The target was a YcfA family protein from the unclassified Parcubacteria group, possibly one domain of it.

Target sequence: MGEYANVKIKKLLNFIKRLVSHNKDLQLVQGGRHNYLVKYPFWSRPFPIPFKQRIVSKFIVKDLKEALVKDNICTEEEFDNEFK

Starting antibody Fv, with heavy (HC) and light (LC) chains each numbered sequentially: VH: DVQLQESGPSLVKPSQTLSLTCSVTGDSISRGHWSWIRKFPGNRLEYMGYVGSNGRTYYNPSLKSRISITRDTSKNQYYLDLNSVTTEDTATYYCANARLNYWGQGTLVTVSA VL: DIVLTQSPATLSVTPGNSVSLSCRASQSIDESLHWYQQKSHESPRLLIKYASELESGIPSRFRGRGRGTRFRLSINSVETEDFGMYFCQQHYNRLFTFGGGTKLEIK

A model of the two together, with the target as the first chain:
């Protein structure tokens, strides 16, 4: 297992909800039966987060971190304190 | 609901600085990103840029040397300064949120000698 | 810059008929396109997000379709309040750009 190998979907969604409460441009909506969408006006497309399984793929977690940090929605430290 | 209102002079002379204020109610500007857009005669829209979280900015490269977007979170206002204007800067100026789903009414600024 | 070309420039329609407006991008922008309406003396109004997602509060007679470089906005059974300007806007990159607009007017 590598970095972010044991990230639970509930913890990830709760973290995103906290970011949404502090950044009015960030949205979390249900996209389909088995995913949520994270939306941001300066992203070309919504970021999908599948919730069919309790553990989120480490690749999805890492990609989400990169998107959030790149646009200063959170810091790398904030993200890593939550999930490392 | 968020409401945005532009204010400032309607007439500016060439070479001067065009300065506008956007007053925001129903939301705090301290979080999120806040945009300026302009509409030229002939219906051409141009995204000018934004000020966002922690005061970070993004500017349209065609305006980068002349534009400044700032904010005053205590007044819940953000501002547009466009330096060295010419008659080609005559337009209706809008403030808007980052998602571009809330817009001000727009204010016509004419640049004329 | 990503250039958006809208056609036709003007579209005349009798209320009750349906219309389709075109927006073409100079490069693929996937589905990163919004549609706006602007009536006289009003600010732009967001209609469609991400090429096809209806904004909350917008009537279902509006429909967006498209992906890549070709996009369309359809209005089924045009109503008198629908007349005005329509703009597409890309958000594929941070430098948002707009199409030149289509004027929808009564025939």
């Amino acid at each position: 297992m590598g970095e972010y190998a044991n990230v639970k979907i509930k913890k990830l969604l709760n973290f995103i909800k906290r970011l949404v409460s502090h950044n009015k441009d960030l949205q979390l909506v249900q996209g389909g039966r088995h995913n949520y969408l994270v939306k941001y006006p300066f992203w070309s497309r919504p970021f999908p987060i599948p919730f069919k399984q309790r553990i989120v793929s480490k690749f999805i977690v890492k990609d989400l971190k990169e998107a959030l940090v790149k646009d200063n929605i959170c810091t790398e430290e904030e993200f890593d304190n939550e999930f490392k | 609901d968020v409401q945005l209102q532009e204010s400032g002079p309607s007439l500016v002379k060439p070479s001067q600085t065009l300065s506008l204020t956007c007053s925001v109610t129903g939301d705090s500007i301290s979080r999120g990103h806040w945009s300026w857009i302009r509409k030229f005669p002939g219906n051409r829209l141009e995204y000018m840029g934004y000020v966002g979280s922690n005061g970070r900015t993004y500017y349209n490269p065609s305006l980068k040397s002349r534009i400044s977007i700032t904010r005053d979170t205590s007044k819940n206002q953000y501002y547009l300064d466009l330096n060295s204007v010419t008659t080609e800067d005559t337009a209706t100026y809008y403030c808007a949120n980052a998602r571009l789903n809330y817009w001000g009414q727009g204010t016509l600024v004419t640049v004329s000698a | 810059d990503i250039v958006l070309t809208q056609s036709p420039a003007t579209l005349s329609v009798t209320p009750g008929n349906s219309v389709s407006l075109s927006c073409r991008a100079s490069q693929s922008i996937d589905e990163s396109l919004h549609w706006y309406q602007q009536k006289s003396h009003e600010s732009p109004r967001l209609l469609i997000k991400y090429a096809s997602e209806l904004e909350s509060g917008i009537p279902s007679r509006f429909r967006g379709r498209g992906r890549g470089t070709r996009f369309r906005l359809s209005i089924n059974s045009v109503e008198t309040e629908d007349f005005g300007m329509y703009f597409c806007q890309q958000h594929y990159n941070r430098l948002f750009t707009f199409g030149g607009g289509t004027k929808l007017e009564i025939k």

All structures and outcomes here were computed by a structure prediction model, and none was tested experimentally.

## Round 1: HC Arg99Trp

HC Arg99, in CDR-H3, lay against the target's Gln27 and hydrogen-bonded to it. Replacing it with tryptophan was predicted to improve binding, and the variant became the incumbent. Trp99 hydrogen-bonded to the backbone of target Asp25 and touched Gln27, Lys39, Tyr40 and Pro41. Its broad, rigid ring probably covered this patch better than a flexible arginine.

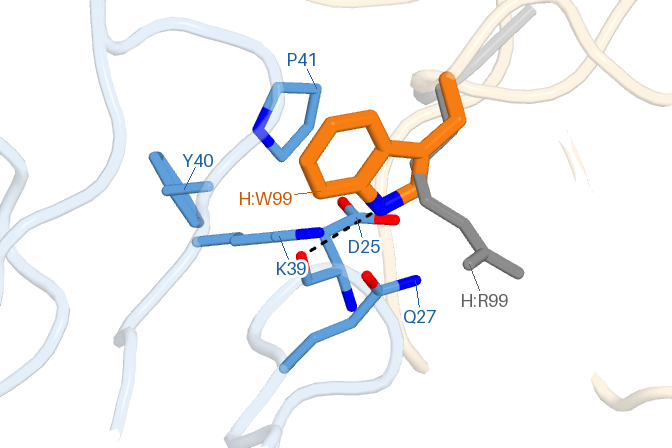
HC Arg99Trp beside target Asp25, Gln27, Lys39, Tyr40 and Pro41, with the old side chain gray, the new one orange and target residues blue. Only one of the repeated predictions is pictured each time, with dashes for its possible hydrogen bonds; the description keeps to bonds found in a majority of the models.

## Round 2: LC Glu53Tyr

In CDR-L2, LC Glu53 formed a salt bridge with target Lys39. Tyrosine here brought a large predicted loss. It found no lasting partner, and the pose shifted, costing contacts with target Phe42, Ser44 and Asn72 while adding others at Tyr40 and Pro41. Either the missing charge or the added bulk could have been responsible.

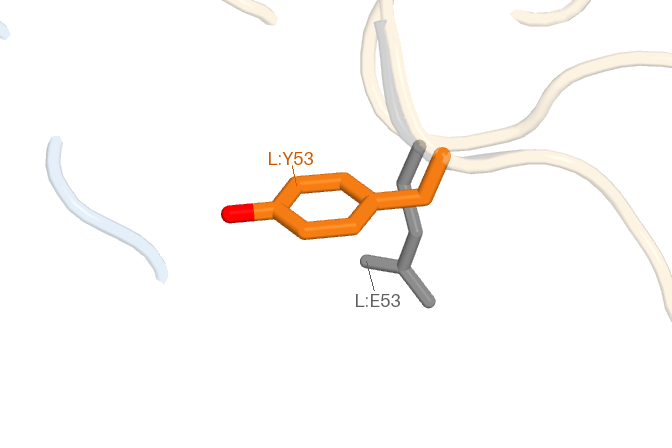
LC Glu53Tyr, with the earlier binder overlaid on the new pose and no target residue near enough to draw.

## Round 3: HC His33Arg

HC His33, in CDR-H1, hydrogen-bonded to target Asp25 through both backbone and side chain, and rested against Asp25 and Phe42. The arginine variant came out behind in the prediction. Arg33 reached target Tyr40 and formed a salt bridge with Asp71, but kept only the backbone bond to Asp25. The long side chain may have fitted poorly despite its new partners.

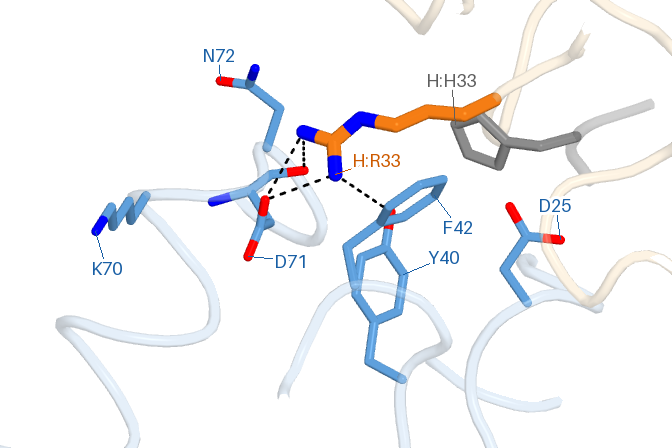
HC His33Arg among target Asp25, Tyr40, Phe42 and Asp71.

## Round 4: LC Tyr50Leu

The ring of LC Tyr50, in CDR-L2, lay against target Lys39, Arg45 and Pro46. Leucine was predicted to impair binding. It retained only Pro46, suggesting that a smaller aliphatic group could not span the surface the ring had covered.

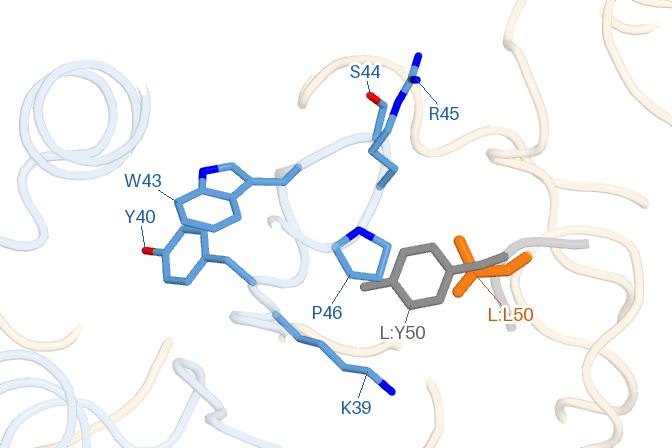
LC Tyr50Leu near target Lys39, Arg45 and Pro46.

## Round 5: LC Glu53Gln

This mutation swapped the salt-bridge partner of target Lys39 for a neutral residue of similar shape. The prediction was essentially unchanged, and the incumbent stayed. Gln53 only grazed Lys39, so the salt bridge appeared dispensable. That made tyrosine's bulk the likelier problem in round 2.

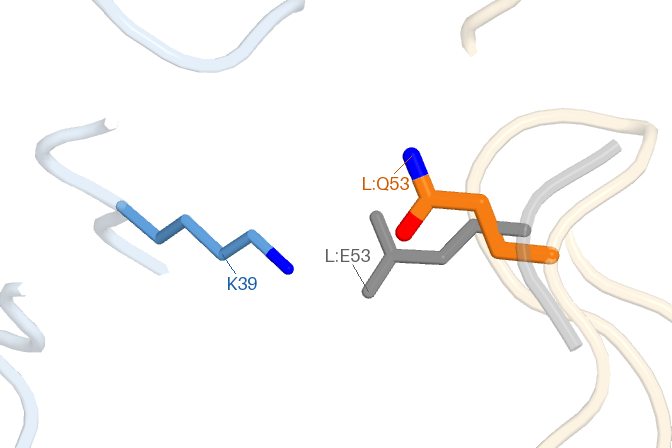
LC Glu53Gln beside target Lys39.

## Round 6: HC Trp99Ile

Isoleucine replaced the tryptophan that bonded to the backbone of target Asp25 and covered Gln27, Lys39, Tyr40 and Pro41. The variant fell far behind in the prediction. The model could not place it reliably on the target, so its contacts could not be interpreted. Isoleucine lacks both the flat ring and its hydrogen-bond donor, and either might have mattered.

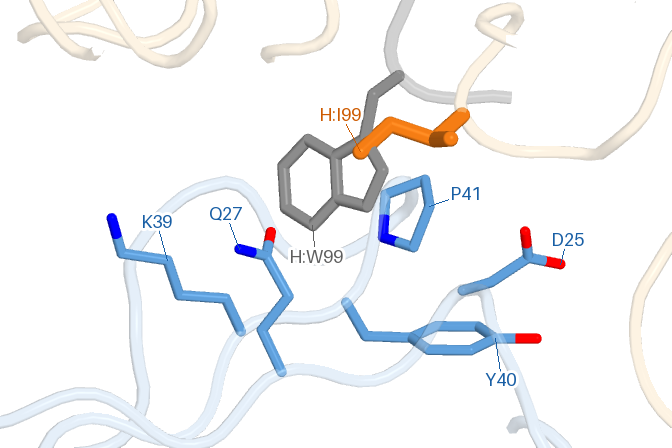
HC Trp99Ile with target Asp25, Gln27, Lys39, Tyr40 and Pro41.

## Round 7: HC Ser53Tyr

HC Ser53, in CDR-H2, had no consistent contact with the target. Tyrosine gave a predicted gain and joined Trp99 in the incumbent. Its ring reached target Asn23, and a backbone hydrogen bond appeared between HC Arg31 and target Lys24. The larger residue may have filled unused space beside this target loop.

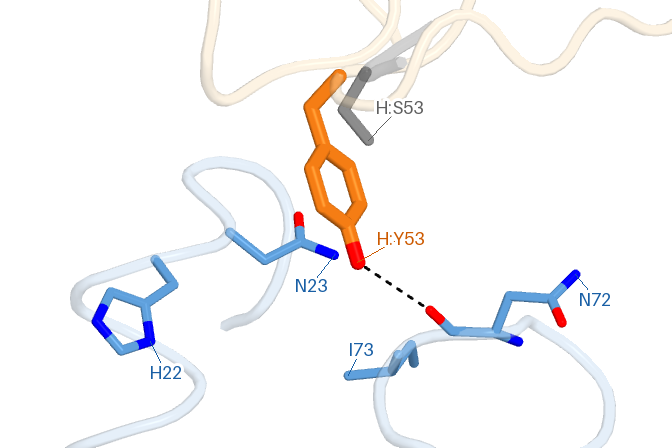
HC Ser53Tyr near target His22, Asn23, Asn72 and Ile73.

## Round 8: HC His33Ser

HC His33 still hydrogen-bonded to target Asp25 and touched Phe42. With serine in its place, the design came out ahead in the prediction and became the incumbent. Ser33 kept the same interactions, so no new contact at this position explained the gain. A small hydroxyl side chain may have served Asp25 with less crowding.

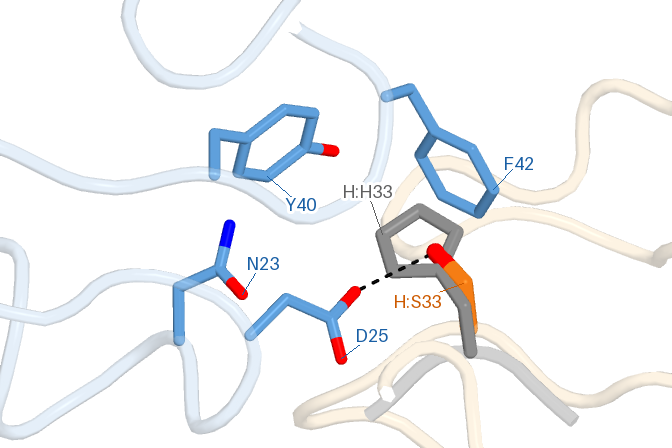
HC His33Ser among target Asn23, Asp25, Tyr40 and Phe42.

## Round 9: HC Tyr53Ser

HC Tyr53, now touching target His22 and Asn23, was returned to serine. The prediction stayed about level, and tyrosine was retained. Ser53 merely brushed Asn23, and a salt bridge between LC Asp30 and target Arg45 disappeared. Tyrosine's earlier benefit therefore looked uncertain, or possibly less important once HC Ser33 was present.

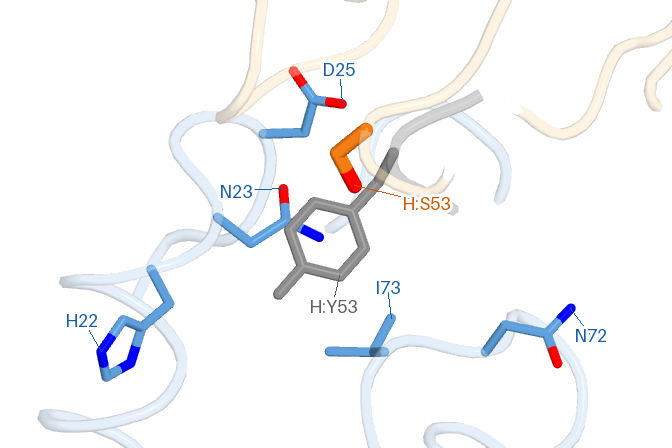
HC Tyr53Ser near target His22 and Asn23.

## Round 10: HC Ser33Gln

Glutamine lengthened the side chain at HC position 33, where serine bonded to target Asp25 and touched Phe42. The result was a predicted loss. Gln33 preserved those interactions and added hydrogen bonds to target Asn23 and Tyr40. As with arginine, extra bonds did not help, perhaps because a long, flexible side chain was costly to accommodate.

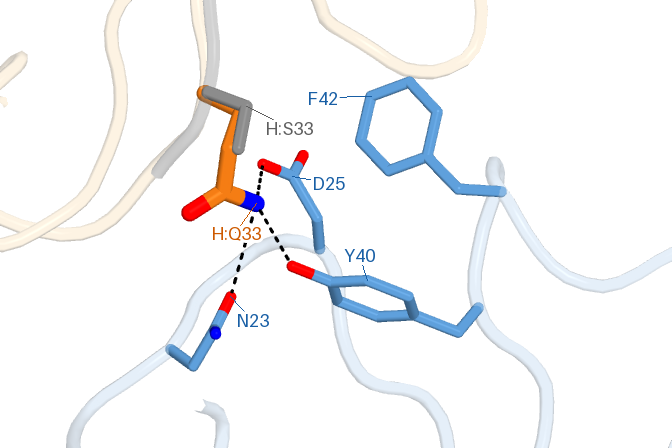
HC Ser33Gln among target Asn23, Asp25, Tyr40 and Phe42.

## Round 11: HC Trp99Ile

This mutation was repeated with HC Ser33 and Tyr53 in place, while Trp99 still spanned target Asp25, Gln27 and Lys39 through Pro41. It was predicted to impair binding, though less severely than in round 6. Ile99 touched only Pro41 and made no hydrogen bond to Asp25, supporting the idea that this patch needed tryptophan's reach.

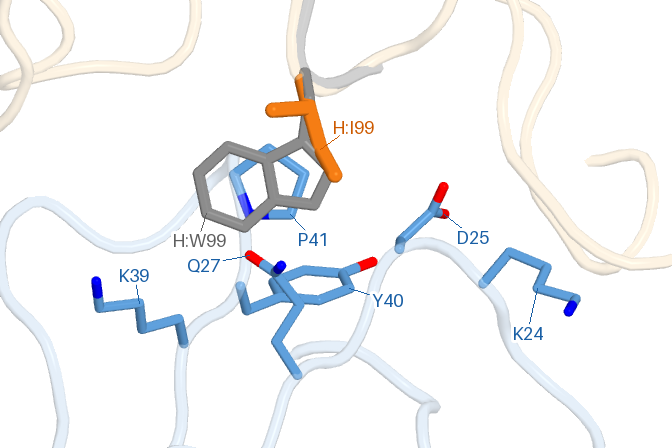
HC Trp99Ile with target Asp25, Gln27, Lys39, Tyr40 and Pro41.

## Round 12: HC Gly32Tyr

HC Gly32, in CDR-H1, only skimmed target Asn23 and Asp25. Tyrosine made no appreciable difference to the prediction and was not kept. It lay against target Lys24, while LC Arg94 lost touch with target Phe42. There seemed to be room for a ring, but little to gain from one.

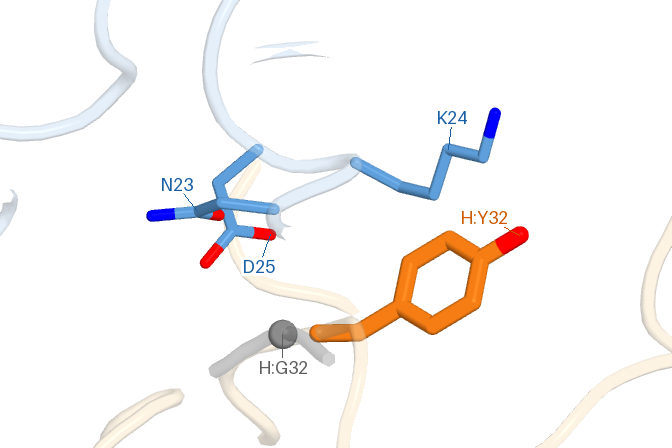
HC Gly32Tyr beside target Asn23, Lys24 and Asp25.

## Round 13: LC Arg94Lys

In CDR-L3, LC Arg94 leaned on target Phe42 and formed a salt bridge with Asp71. Lysine came out roughly even in the prediction, so arginine remained. Lys94 kept the salt bridge without touching Phe42, suggesting that this aromatic contact contributed little.

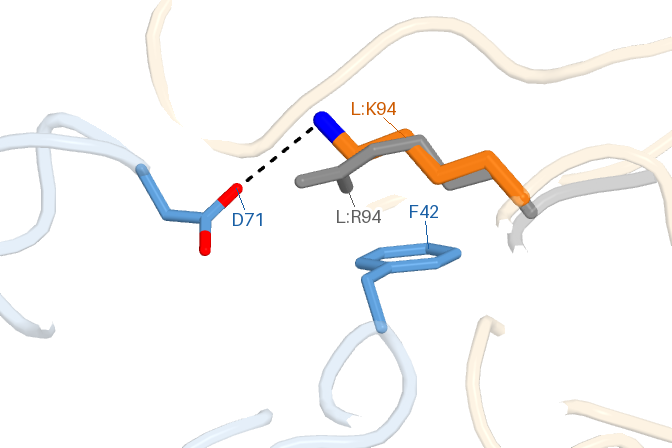
LC Arg94Lys with target Phe42 and Asp71.

## Round 14: HC Arg31Lys

HC Arg31, in CDR-H1, rested against target Lys24, with a hydrogen bond joining their backbones. Predicted binding held steady with lysine, and the incumbent stood. Both interactions survived, as expected for a similar side chain and a bond between main-chain atoms.

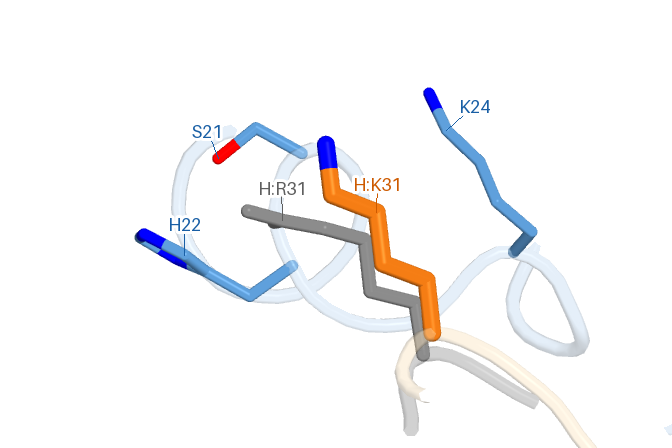
HC Arg31Lys near target Ser21, His22 and Lys24.

## Round 15: HC Ser33Thr

Threonine added a methyl group to the serine that engaged target Asp25 and Phe42. The prediction showed neither gain nor loss, and serine stayed. Thr33 reproduced its contacts, consistent with a preference for a short side chain bearing a hydroxyl.

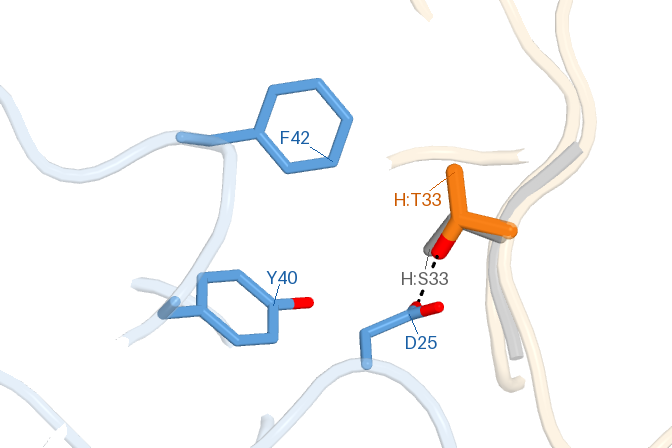
HC Ser33Thr among target Asp25, Tyr40 and Phe42.

## Round 16: HC Arg56Phe

HC Arg56, in CDR-H2, lay alongside target Asn72. The phenylalanine variant was about level in the prediction and was not adopted. Phe56 touched the same asparagine, so this contact apparently did not require a charge.

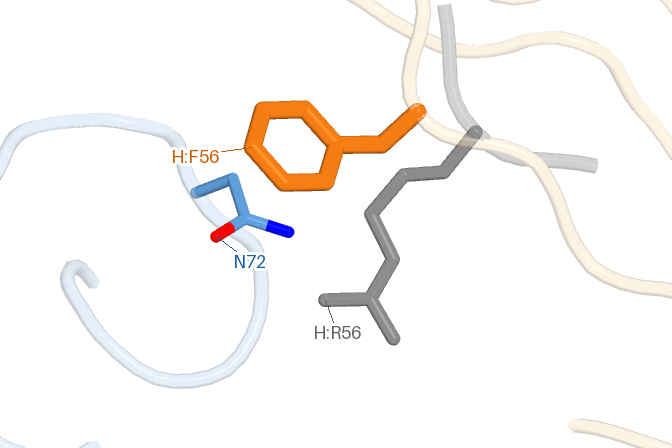
HC Arg56Phe beside target Asn72.

## Round 17: LC Arg94Phe

Phenylalanine replaced the arginine that touched target Phe42 and paired with Asp71. This was predicted to impair binding severely. Phe94 kept the Phe42 contact but could not form the salt bridge. Since lysine had done the reverse at no evident cost, positive charge near Asp71 was probably what mattered.

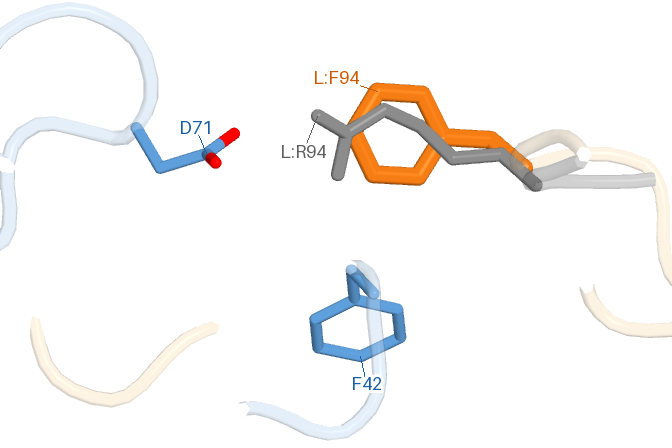
LC Arg94Phe with target Phe42 and Asp71.

## The resulting design

The best design carried HC His33Ser + Ser53Tyr + Arg99Trp. It came out far ahead of the starting antibody in the prediction, with a confidently modelled interface.

Final sequence: VH: DVQLQESGPSLVKPSQTLSLTCSVTGDSISRGSWSWIRKFPGNRLEYMGYVGYNGRTYYNPSLKSRISITRDTSKNQYYLDLNSVTTEDTATYYCANAWLNYWGQGTLVTVSA VL: DIVLTQSPATLSVTPGNSVSLSCRASQSIDESLHWYQQKSHESPRLLIKYASELESGIPSRFRGRGRGTRFRLSINSVETEDFGMYFCQQHYNRLFTFGGGTKLEIK

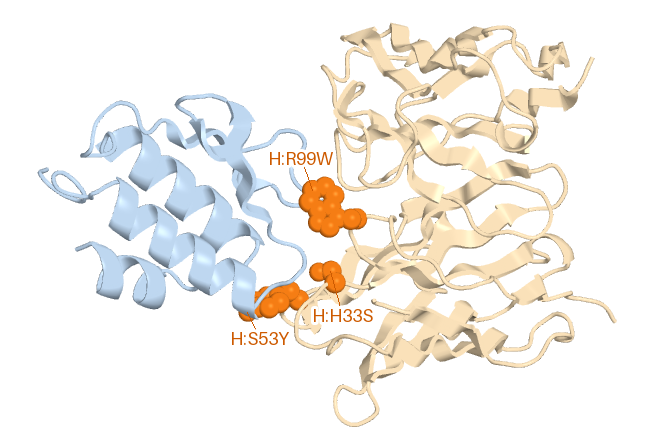
The final complex, with the target pale blue, the binder pale orange and the mutated side chains as orange spheres.

## What the target wanted

The predictions favored tryptophan at HC 99, covering target Gln27 and Lys39 through Pro41 while bonding to the Asp25 backbone. They also favored serine or threonine at HC 33 against target Asp25 and Phe42, arginine or lysine at LC 94 opposite Asp71, and tyrosine at LC 50 across Lys39 and Pro46.

Support for tyrosine at HC 53 was weaker, and HC 31, 32 and 56 tolerated the substitutions tried. HC Tyr50, HC Ala98 and LC Phe96 also surrounded target Phe42, but their importance went untested.

The predictions argued against smaller aliphatic residues at HC 99 or LC 50, long side chains at HC 33, and an uncharged ring at LC 94. At LC 53, they accepted glutamate or glutamine but strongly disfavored tyrosine.